Client: The target is a beta-lactamase-inhibitor-like, PepSY-like protein from Flavobacterium.

Target sequence: MLSSTTFYAQQFKFKTTSLTVLERGGRNNEWGKWSEPLDTQLYIVLDFDKSKIIVYSREIQHYRILENLPKEVTNVDEINSYLCKNQFGEAAKVSFLVRKDQSNKTQMYIYFTDIVFCYDITEVTE

Starting minibinder: MKARLLKLGDTEATFEVTADDGLKFLMTVEFKKVSDDPNDDNPYRIVYISVEPSGIEALANGLSPRSFREFLRSLKKLIKEGSQ

In silico complex, binder last:
Amino acid sequence: MLSSTTFYAQQFKFKTTSLTVLERGGRNNEWGKWSEPLDTQLYIVLDFDKSKIIVYSREIQHYRILENLPKEVTNVDEINSYLCKNQFGEAAKVSFLVRKDQSNKTQMYIYFTDIVFCYDITEVTE
Amino acid sequence: MKARLLKLGDTEATFEVTADDGLKFLMTVEFKKVSDDPNDDNPYRIVYISVEPSGIEALANGLSPRSFREFLRSLKKLIKEGSQ
């Protein structure tokens, strides 16, 4: 595949290793506890040129980026978040989180009103 | 993707799941009742999911979050029906 010749990346690729799911319950918006991790092997493309995040599950997930939120940096985390709509017009916040205190473990969170999906991911540099 | 309730306990349910291609696998969920309102049509929250390894591709790699949410909702409906 021919790619852009720019010196900073406009597209990032990831591969998932697990999925955990957190469901919001009750009328008071309390969150439950995370599920046990489910092994996964999915490709993810974050494409800034096309303003898209694509997760290549069998049912392909398309997230159109509407807004880049300010980057959040703390002693322990670095978070890049994007307000999106999926292919059905449903709002989702997608956050890429690097756990600095856990050997730069990287995760992608997809927040919906009633549920959060968390993929553990590794960057693909090919 | 469809489920049939096999066992129902106070906090745990076991389902036979049939994927769209006909693959059958077992799935166990832990759940919590989060509403005592009898008019609440969704009084359960799934707090733990365990899937036979043969079903991981269909569930975790196969479904979008939208389909996953719809599937979880169908499980909660079966739990409610089984508890009545």

Consultant: Every structure and binding outcome here comes from prediction, not measurement.

Client: Should Ser64→Tyr be considered a gain-of-binding variant?

Consultant: No, it is predicted to lose a great deal of binding, so the starting design remains the incumbent. The binder's loop residue Ser64 hydrogen-bonds to target Glu59 through both backbone and side chain. With tyrosine, no reliable complex emerges, perhaps because the ring is too large for that spot.

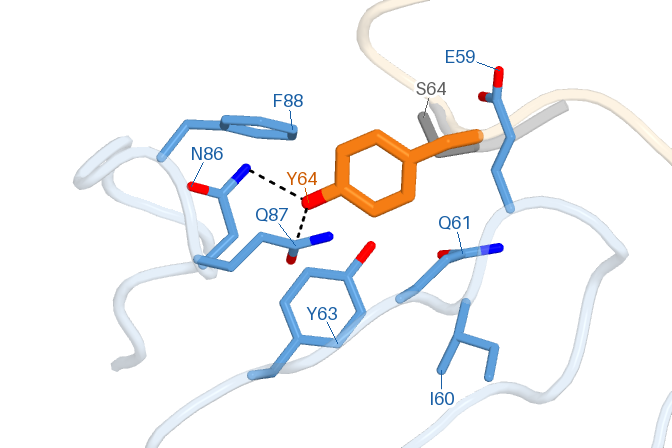
Ser64→Tyr near target Glu59, Gln61 and Phe88, with the old side chain gray, the new one orange and target residues blue. Only one of the repeated predictions is pictured each time, with dashes for its possible hydrogen bonds; a bond that most other predictions lack is treated as absent in the text.

Client: Say we engineer Asp40→Ser into the binder. Gain, loss, or no real change?

Consultant: No real change is predicted, and the incumbent stays. The loop aspartate only grazes target Arg27, and serine has no lasting contact, so little seems to be at stake.

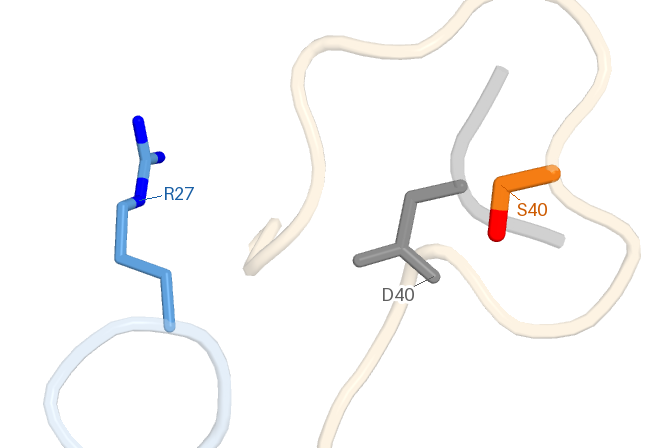
Asp40→Ser with target Arg27.

Client: If we swap in Tyr48→Gly, does the binder hold on any differently?

Consultant: Not really; the modelled hold is as before, and tyrosine stays. From the binder's fourth strand it rests against target Glu36, whereas glycine just brushes target Ser35. The ring appears dispensable in this design.

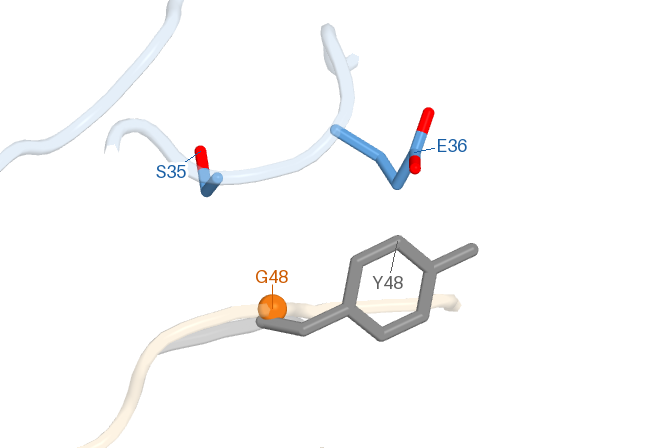
Tyr48→Gly with target Ser35 and Glu36.

Client: Is Ala60→Trp a stronger binder than the incumbent?

Consultant: No, it is predicted to be weaker. Ala60, on the binder's first helix, sits against target Leu38. The tryptophan design cannot be placed with confidence, which suggests limited room there.

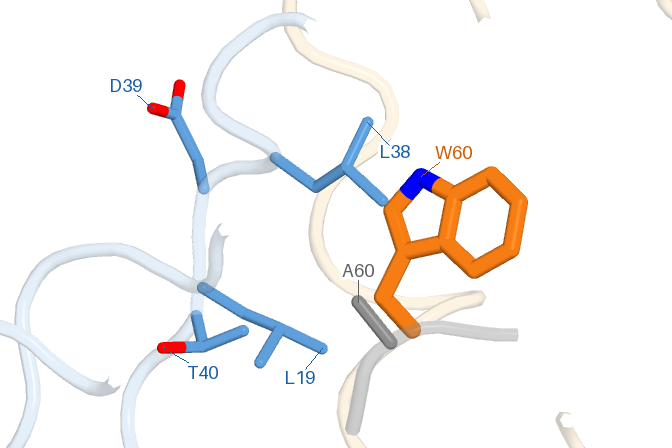
Ala60→Trp with target Leu19, Leu38, Asp39 and Thr40.

Client: Does Val47→Ile count as a gain of binding?

Consultant: No, it is neutral in the prediction, so valine stays. This fourth-strand residue lies against target Lys33, while isoleucine only skims target Lys33, Trp34 and Ser35. The extra carbon apparently finds nothing to fill.

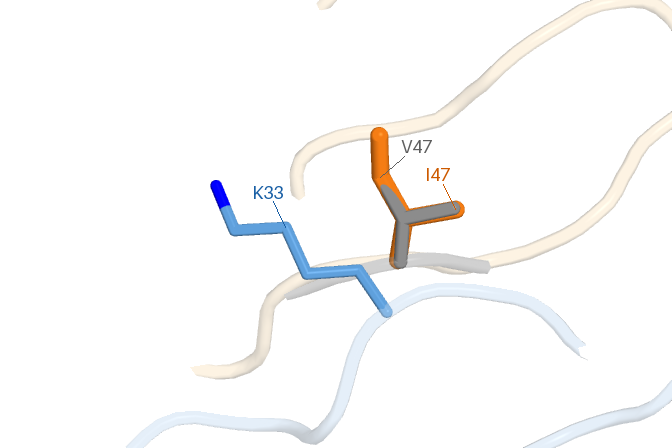
Val47→Ile with target Lys33.

Client: Suppose we build in Ser64→Lys. Gain, loss, or neither?

Consultant: A large predicted loss. Lysine could in principle pair with target Glu59, but the design has no dependable bound arrangement. As with tyrosine, a larger residue probably cannot reproduce serine's close hydrogen bonds.

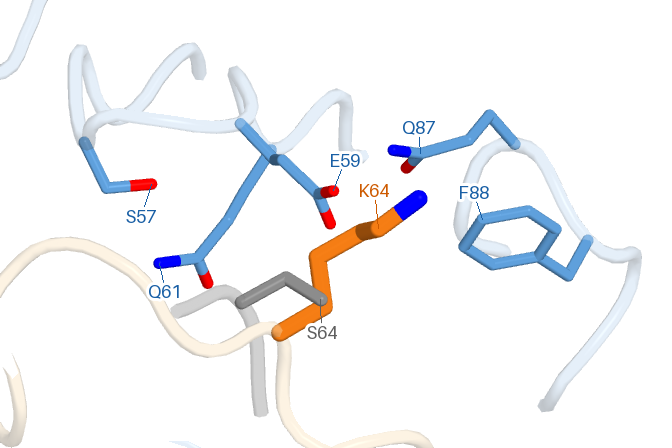
Ser64→Lys with target Ser57, Glu59, Gln61 and Phe88.

Client: Does Phe68→Ser alter the binder's hold?

Consultant: Yes, it is expected to lose much of it. Phe68, on the binder's second helix, presses against target Val21 and Phe117. Serine gives no convincing complex, plausibly because a small polar group cannot cover that hydrophobic patch.

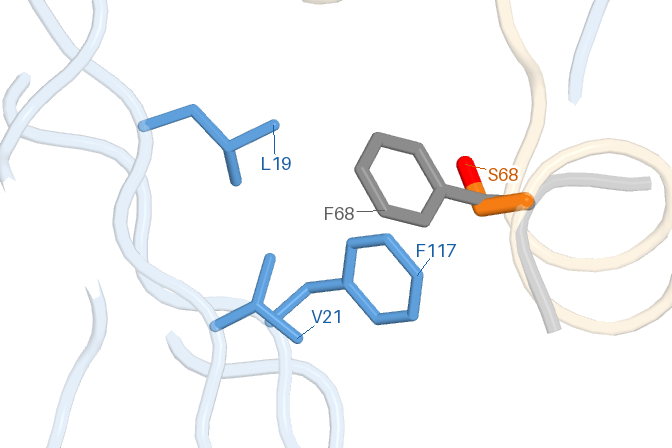
Phe68→Ser with target Leu19, Val21 and Phe117.

Client: Does Ala60→Arg bind more strongly than the incumbent?

Consultant: No, far more weakly by prediction. Alanine nestles against target Leu38, while the arginine design has no trustworthy placement. A long, charged chain likely suits this close nonpolar contact poorly.

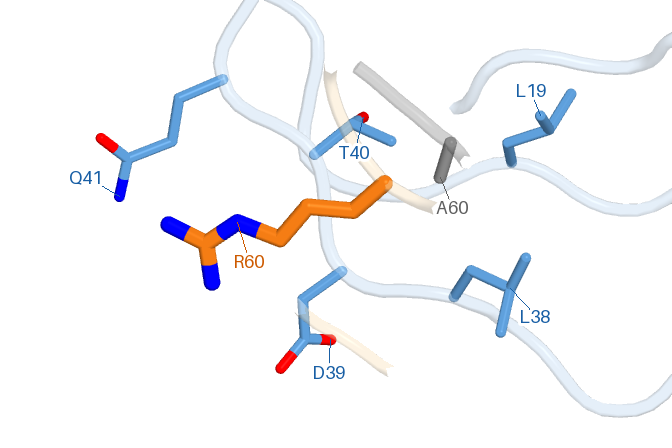
Ala60→Arg with target Leu19, Leu38, Asp39 and Thr40.

Client: Is Phe68→Arg a gain-of-binding variant?

Consultant: No, computed binding falls sharply, and how the design would dock is uncertain. Arginine has the length serine lacks, so the likely problem is bringing a charge to target Val21 and Phe117.

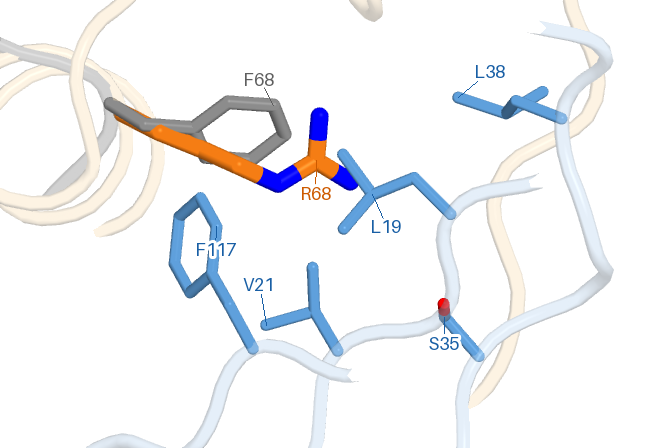
Phe68→Arg with target Val21, Leu38 and Phe117.

Client: Say we introduce Arg45→Gln. Gain, loss, or no real change?

Consultant: A predicted gain, and this becomes the incumbent. Arg45, on the binder's fourth strand, touches target Gly25 and Gly32 and hydrogen-bonds to the backbone of target Glu30. Glutamine keeps the Gly25 and Glu30 contacts and adds a bond to the backbone of target Glu23. Binder Val47 and Ile49 also gain backbone-to-backbone bonds with target Lys33 and Glu36, so the shorter side chain may let the strand settle closer.

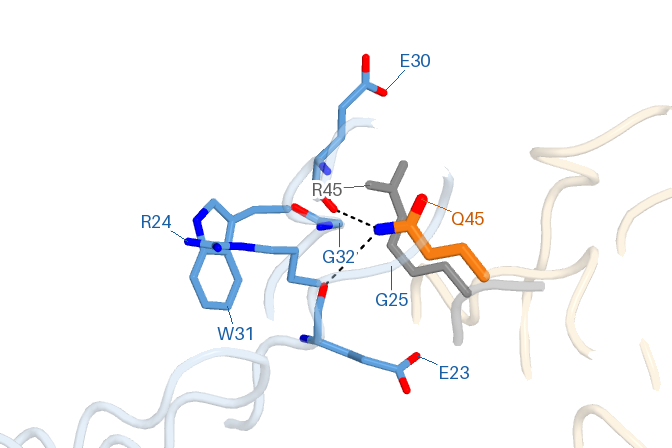
Arg45→Gln with target Glu23, Gly25, Glu30 and Gly32.

Client: With Asn61→Asp swapped in, is the hold any different?

Consultant: Not really, as modelled, so asparagine stays. On the first helix, both residues contact target Leu42 and share a backbone bond with target Arg58. Aspartate lacks the amide donor and loses the bond to the backbone of target Gln41, apparently at little cost.

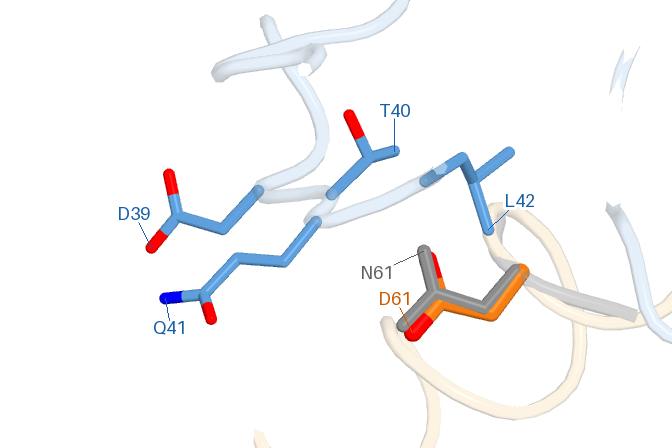
Asn61→Asp with target Thr40, Gln41 and Leu42.

Client: Is Leu63→Asn stronger than the incumbent?

Consultant: No, predicted binding is weaker. Either loop residue only lightly touches the target, around its Ser57, Gln61 and Phe117. However, binder Gly62 and Ser64 lose their backbone bonds to target Glu59, although binder Arg66 gains a salt bridge to it. Leucine may help hold the loop in shape.

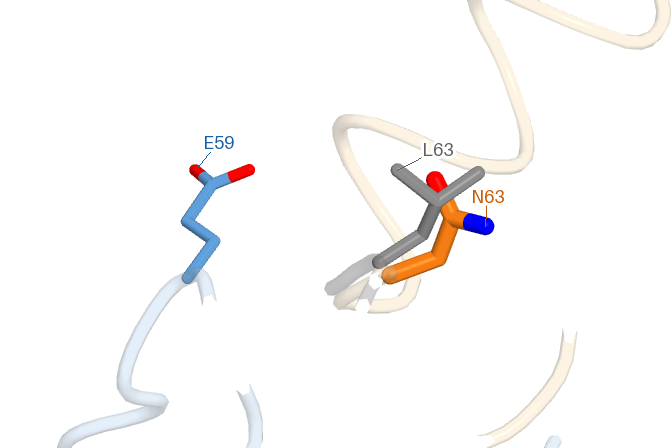
Leu63→Asn with target Glu59.

Client: Should we consider Ile49→Phe a gain-of-binding variant?

Consultant: Yes, the predicted gain is large, making it the new incumbent. This fourth-strand position keeps its backbone bond with target Glu36, and the ring now reaches target Val21, Ser35 and Leu38. It probably fills mostly hydrophobic space that isoleucine leaves open. Elsewhere, a salt bridge forms between binder Asp20 and target Arg58, while one between binder Lys32 and target Glu30 disappears.

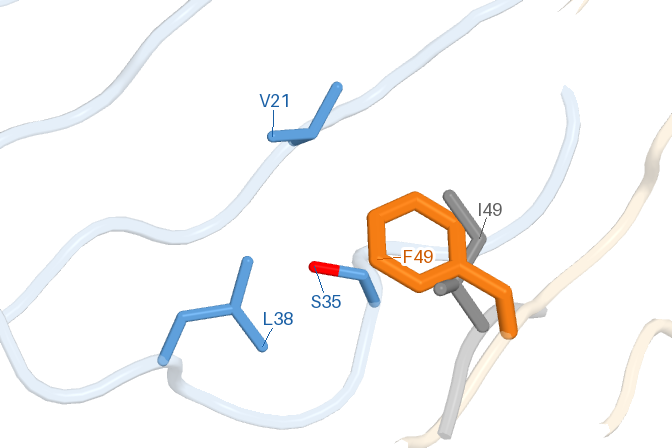
Ile49→Phe with target Val21, Ser35 and Leu38.

Client: Say we engineer in Phe68→Met. Gain, loss, or neither?

Consultant: A gain in computed binding, and it is carried forward. In the incumbent, phenylalanine contacts target Val21, Leu38 and Phe117; methionine trades Leu38 for target Ile115. Unlike serine and arginine it keeps the position hydrophobic, and its flexibility may fit the patch better than a rigid ring.

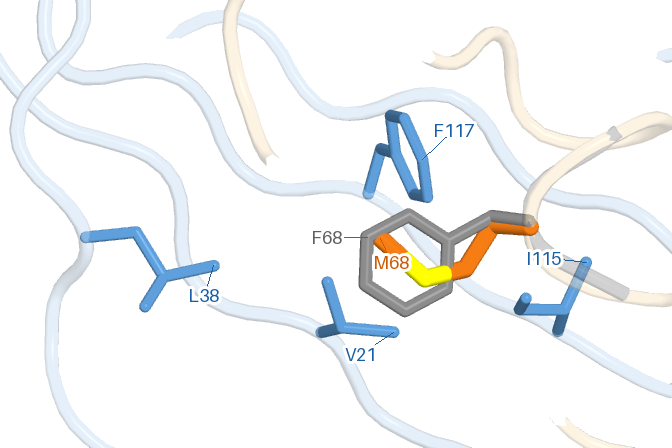
Phe68→Met with target Val21, Leu38, Ile115 and Phe117.

Client: If we swap in Ala60→Asn, does the hold change?

Consultant: Yes, the predicted hold is far weaker. Alanine now sits among target Leu19, Leu38 and Thr40. Asparagine keeps only Leu38 of these, though it bonds to the backbone of target Asp39, and binder Asp20 loses its salt bridge. Together with tryptophan and arginine, this points to a site that prefers a small side chain.

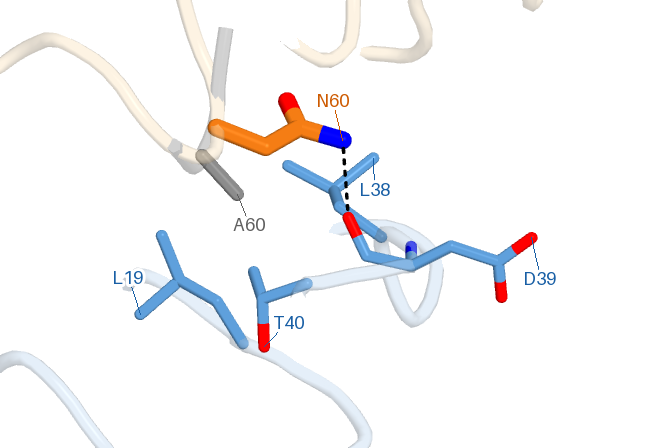
Ala60→Asn with target Leu19, Leu38, Asp39 and Thr40.

Client: Is Arg66→Gln a stronger binder than the incumbent?

Consultant: No, it is expected to be weaker. Arg66, on the binder's second helix, leans on target Phe88 and forms a salt bridge with target Glu90. Neutral glutamine keeps only the Phe88 contact. The missing charge pair is a likely cause, though contacts also shift elsewhere.

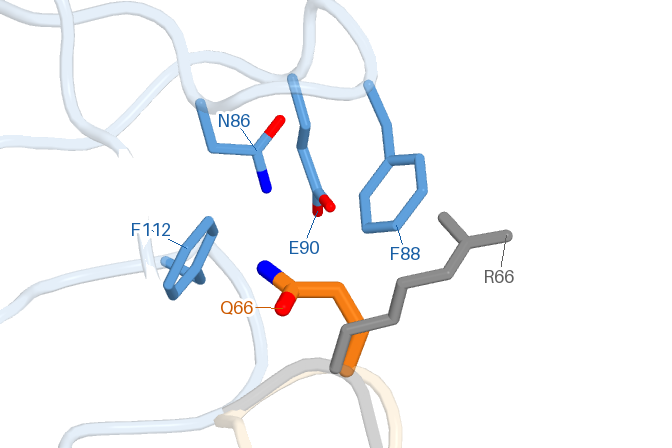
Arg66→Gln with target Phe88, Glu90 and Phe112.

Client: Does Glu57→Gln qualify as a gain of binding?

Consultant: No, predicted binding is about level, and glutamate stays. Both versions of this first-helix residue touch target Asp39. The hydrogen bond to target Gln41 goes, as does the bridge from binder Asp20 to target Arg58, so neither looks essential.

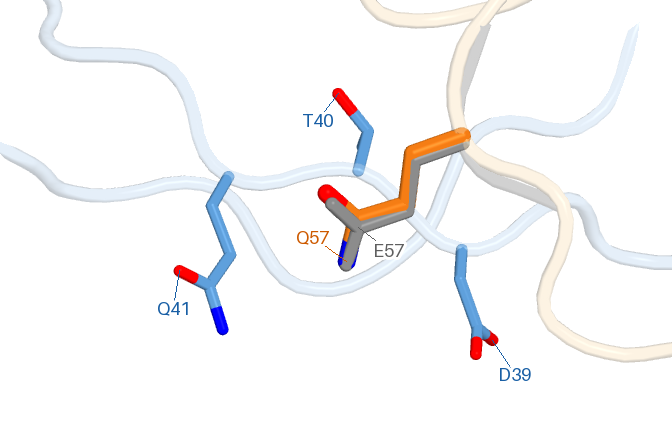
Glu57→Gln with target Asp39, Thr40 and Gln41.

Client: Suppose we make Leu59→Trp. Gain, loss, or no real change?

Consultant: No real change in the prediction, so the incumbent stands. From the first helix, leucine and tryptophan both meet target Leu38. The larger ring seems to be accommodated without finding another partner.

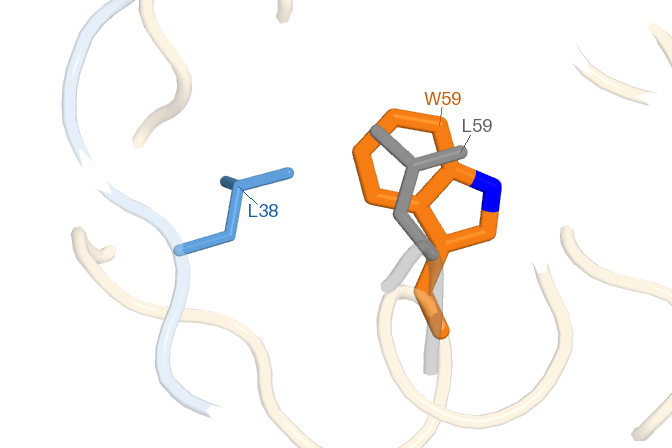
Leu59→Trp with target Leu38.

Client: Does the binder hold on differently with its own Glu30→Arg replacement?

Consultant: Yes, it is predicted to lose hold. Glu30, on the binder's third strand, forms a salt bridge with target Lys33. Arginine makes no persistent contact, and the like charges may repel.

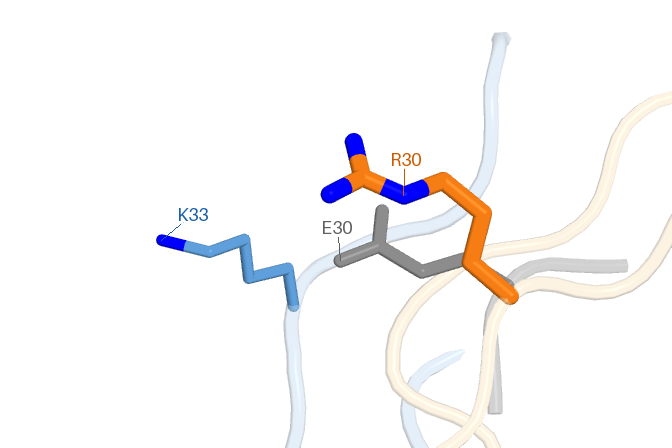
Binder Glu30→Arg with target Lys33.

Client: Which design comes out best overall?

Consultant: The one carrying Arg45→Gln + Ile49→Phe + Phe68→Met. It is predicted to bind far better than the start, with a confidently modelled interface.

Its sequence: MKARLLKLGDTEATFEVTADDGLKFLMTVEFKKVSDDPNDDNPYQIVYFSVEPSGIEALANGLSPRSMREFLRSLKKLIKEGSQ

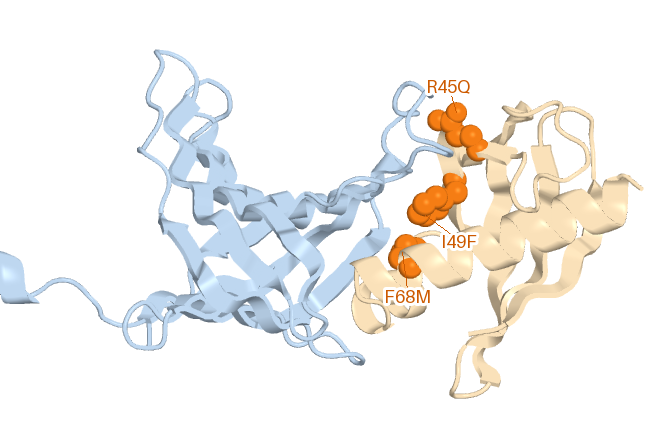
The whole final complex, with the target pale blue, the binder pale orange and the side chains from Arg45→Gln + Ile49→Phe + Phe68→Met as orange spheres.

Client: What does this target want from a binder?

Consultant: The predictions favor hydrophobic cover for target Val21, Leu38, Ile115 and Phe117, supplied by an aromatic ring at binder position 49 and a flexible methionine at 68. They also favor small residues where the fit seems close: binder Ala60 against target Leu38, and binder Ser64 bonding to target Glu59, with leucine beside it at 63.

Around that core, they prefer glutamine at binder position 45, on a strand that pairs with the target's backbone, and complementary charges: binder Glu30 for target Lys33, and binder Arg66 for target Glu90. The replacements tried at binder positions 40, 47, 48, 57, 59 and 61 matter little. The things to avoid in the binder are larger side chains at 60 or 64, polar or charged ones at 68, asparagine at 63, and breaking the salt bridges at 30 or 66.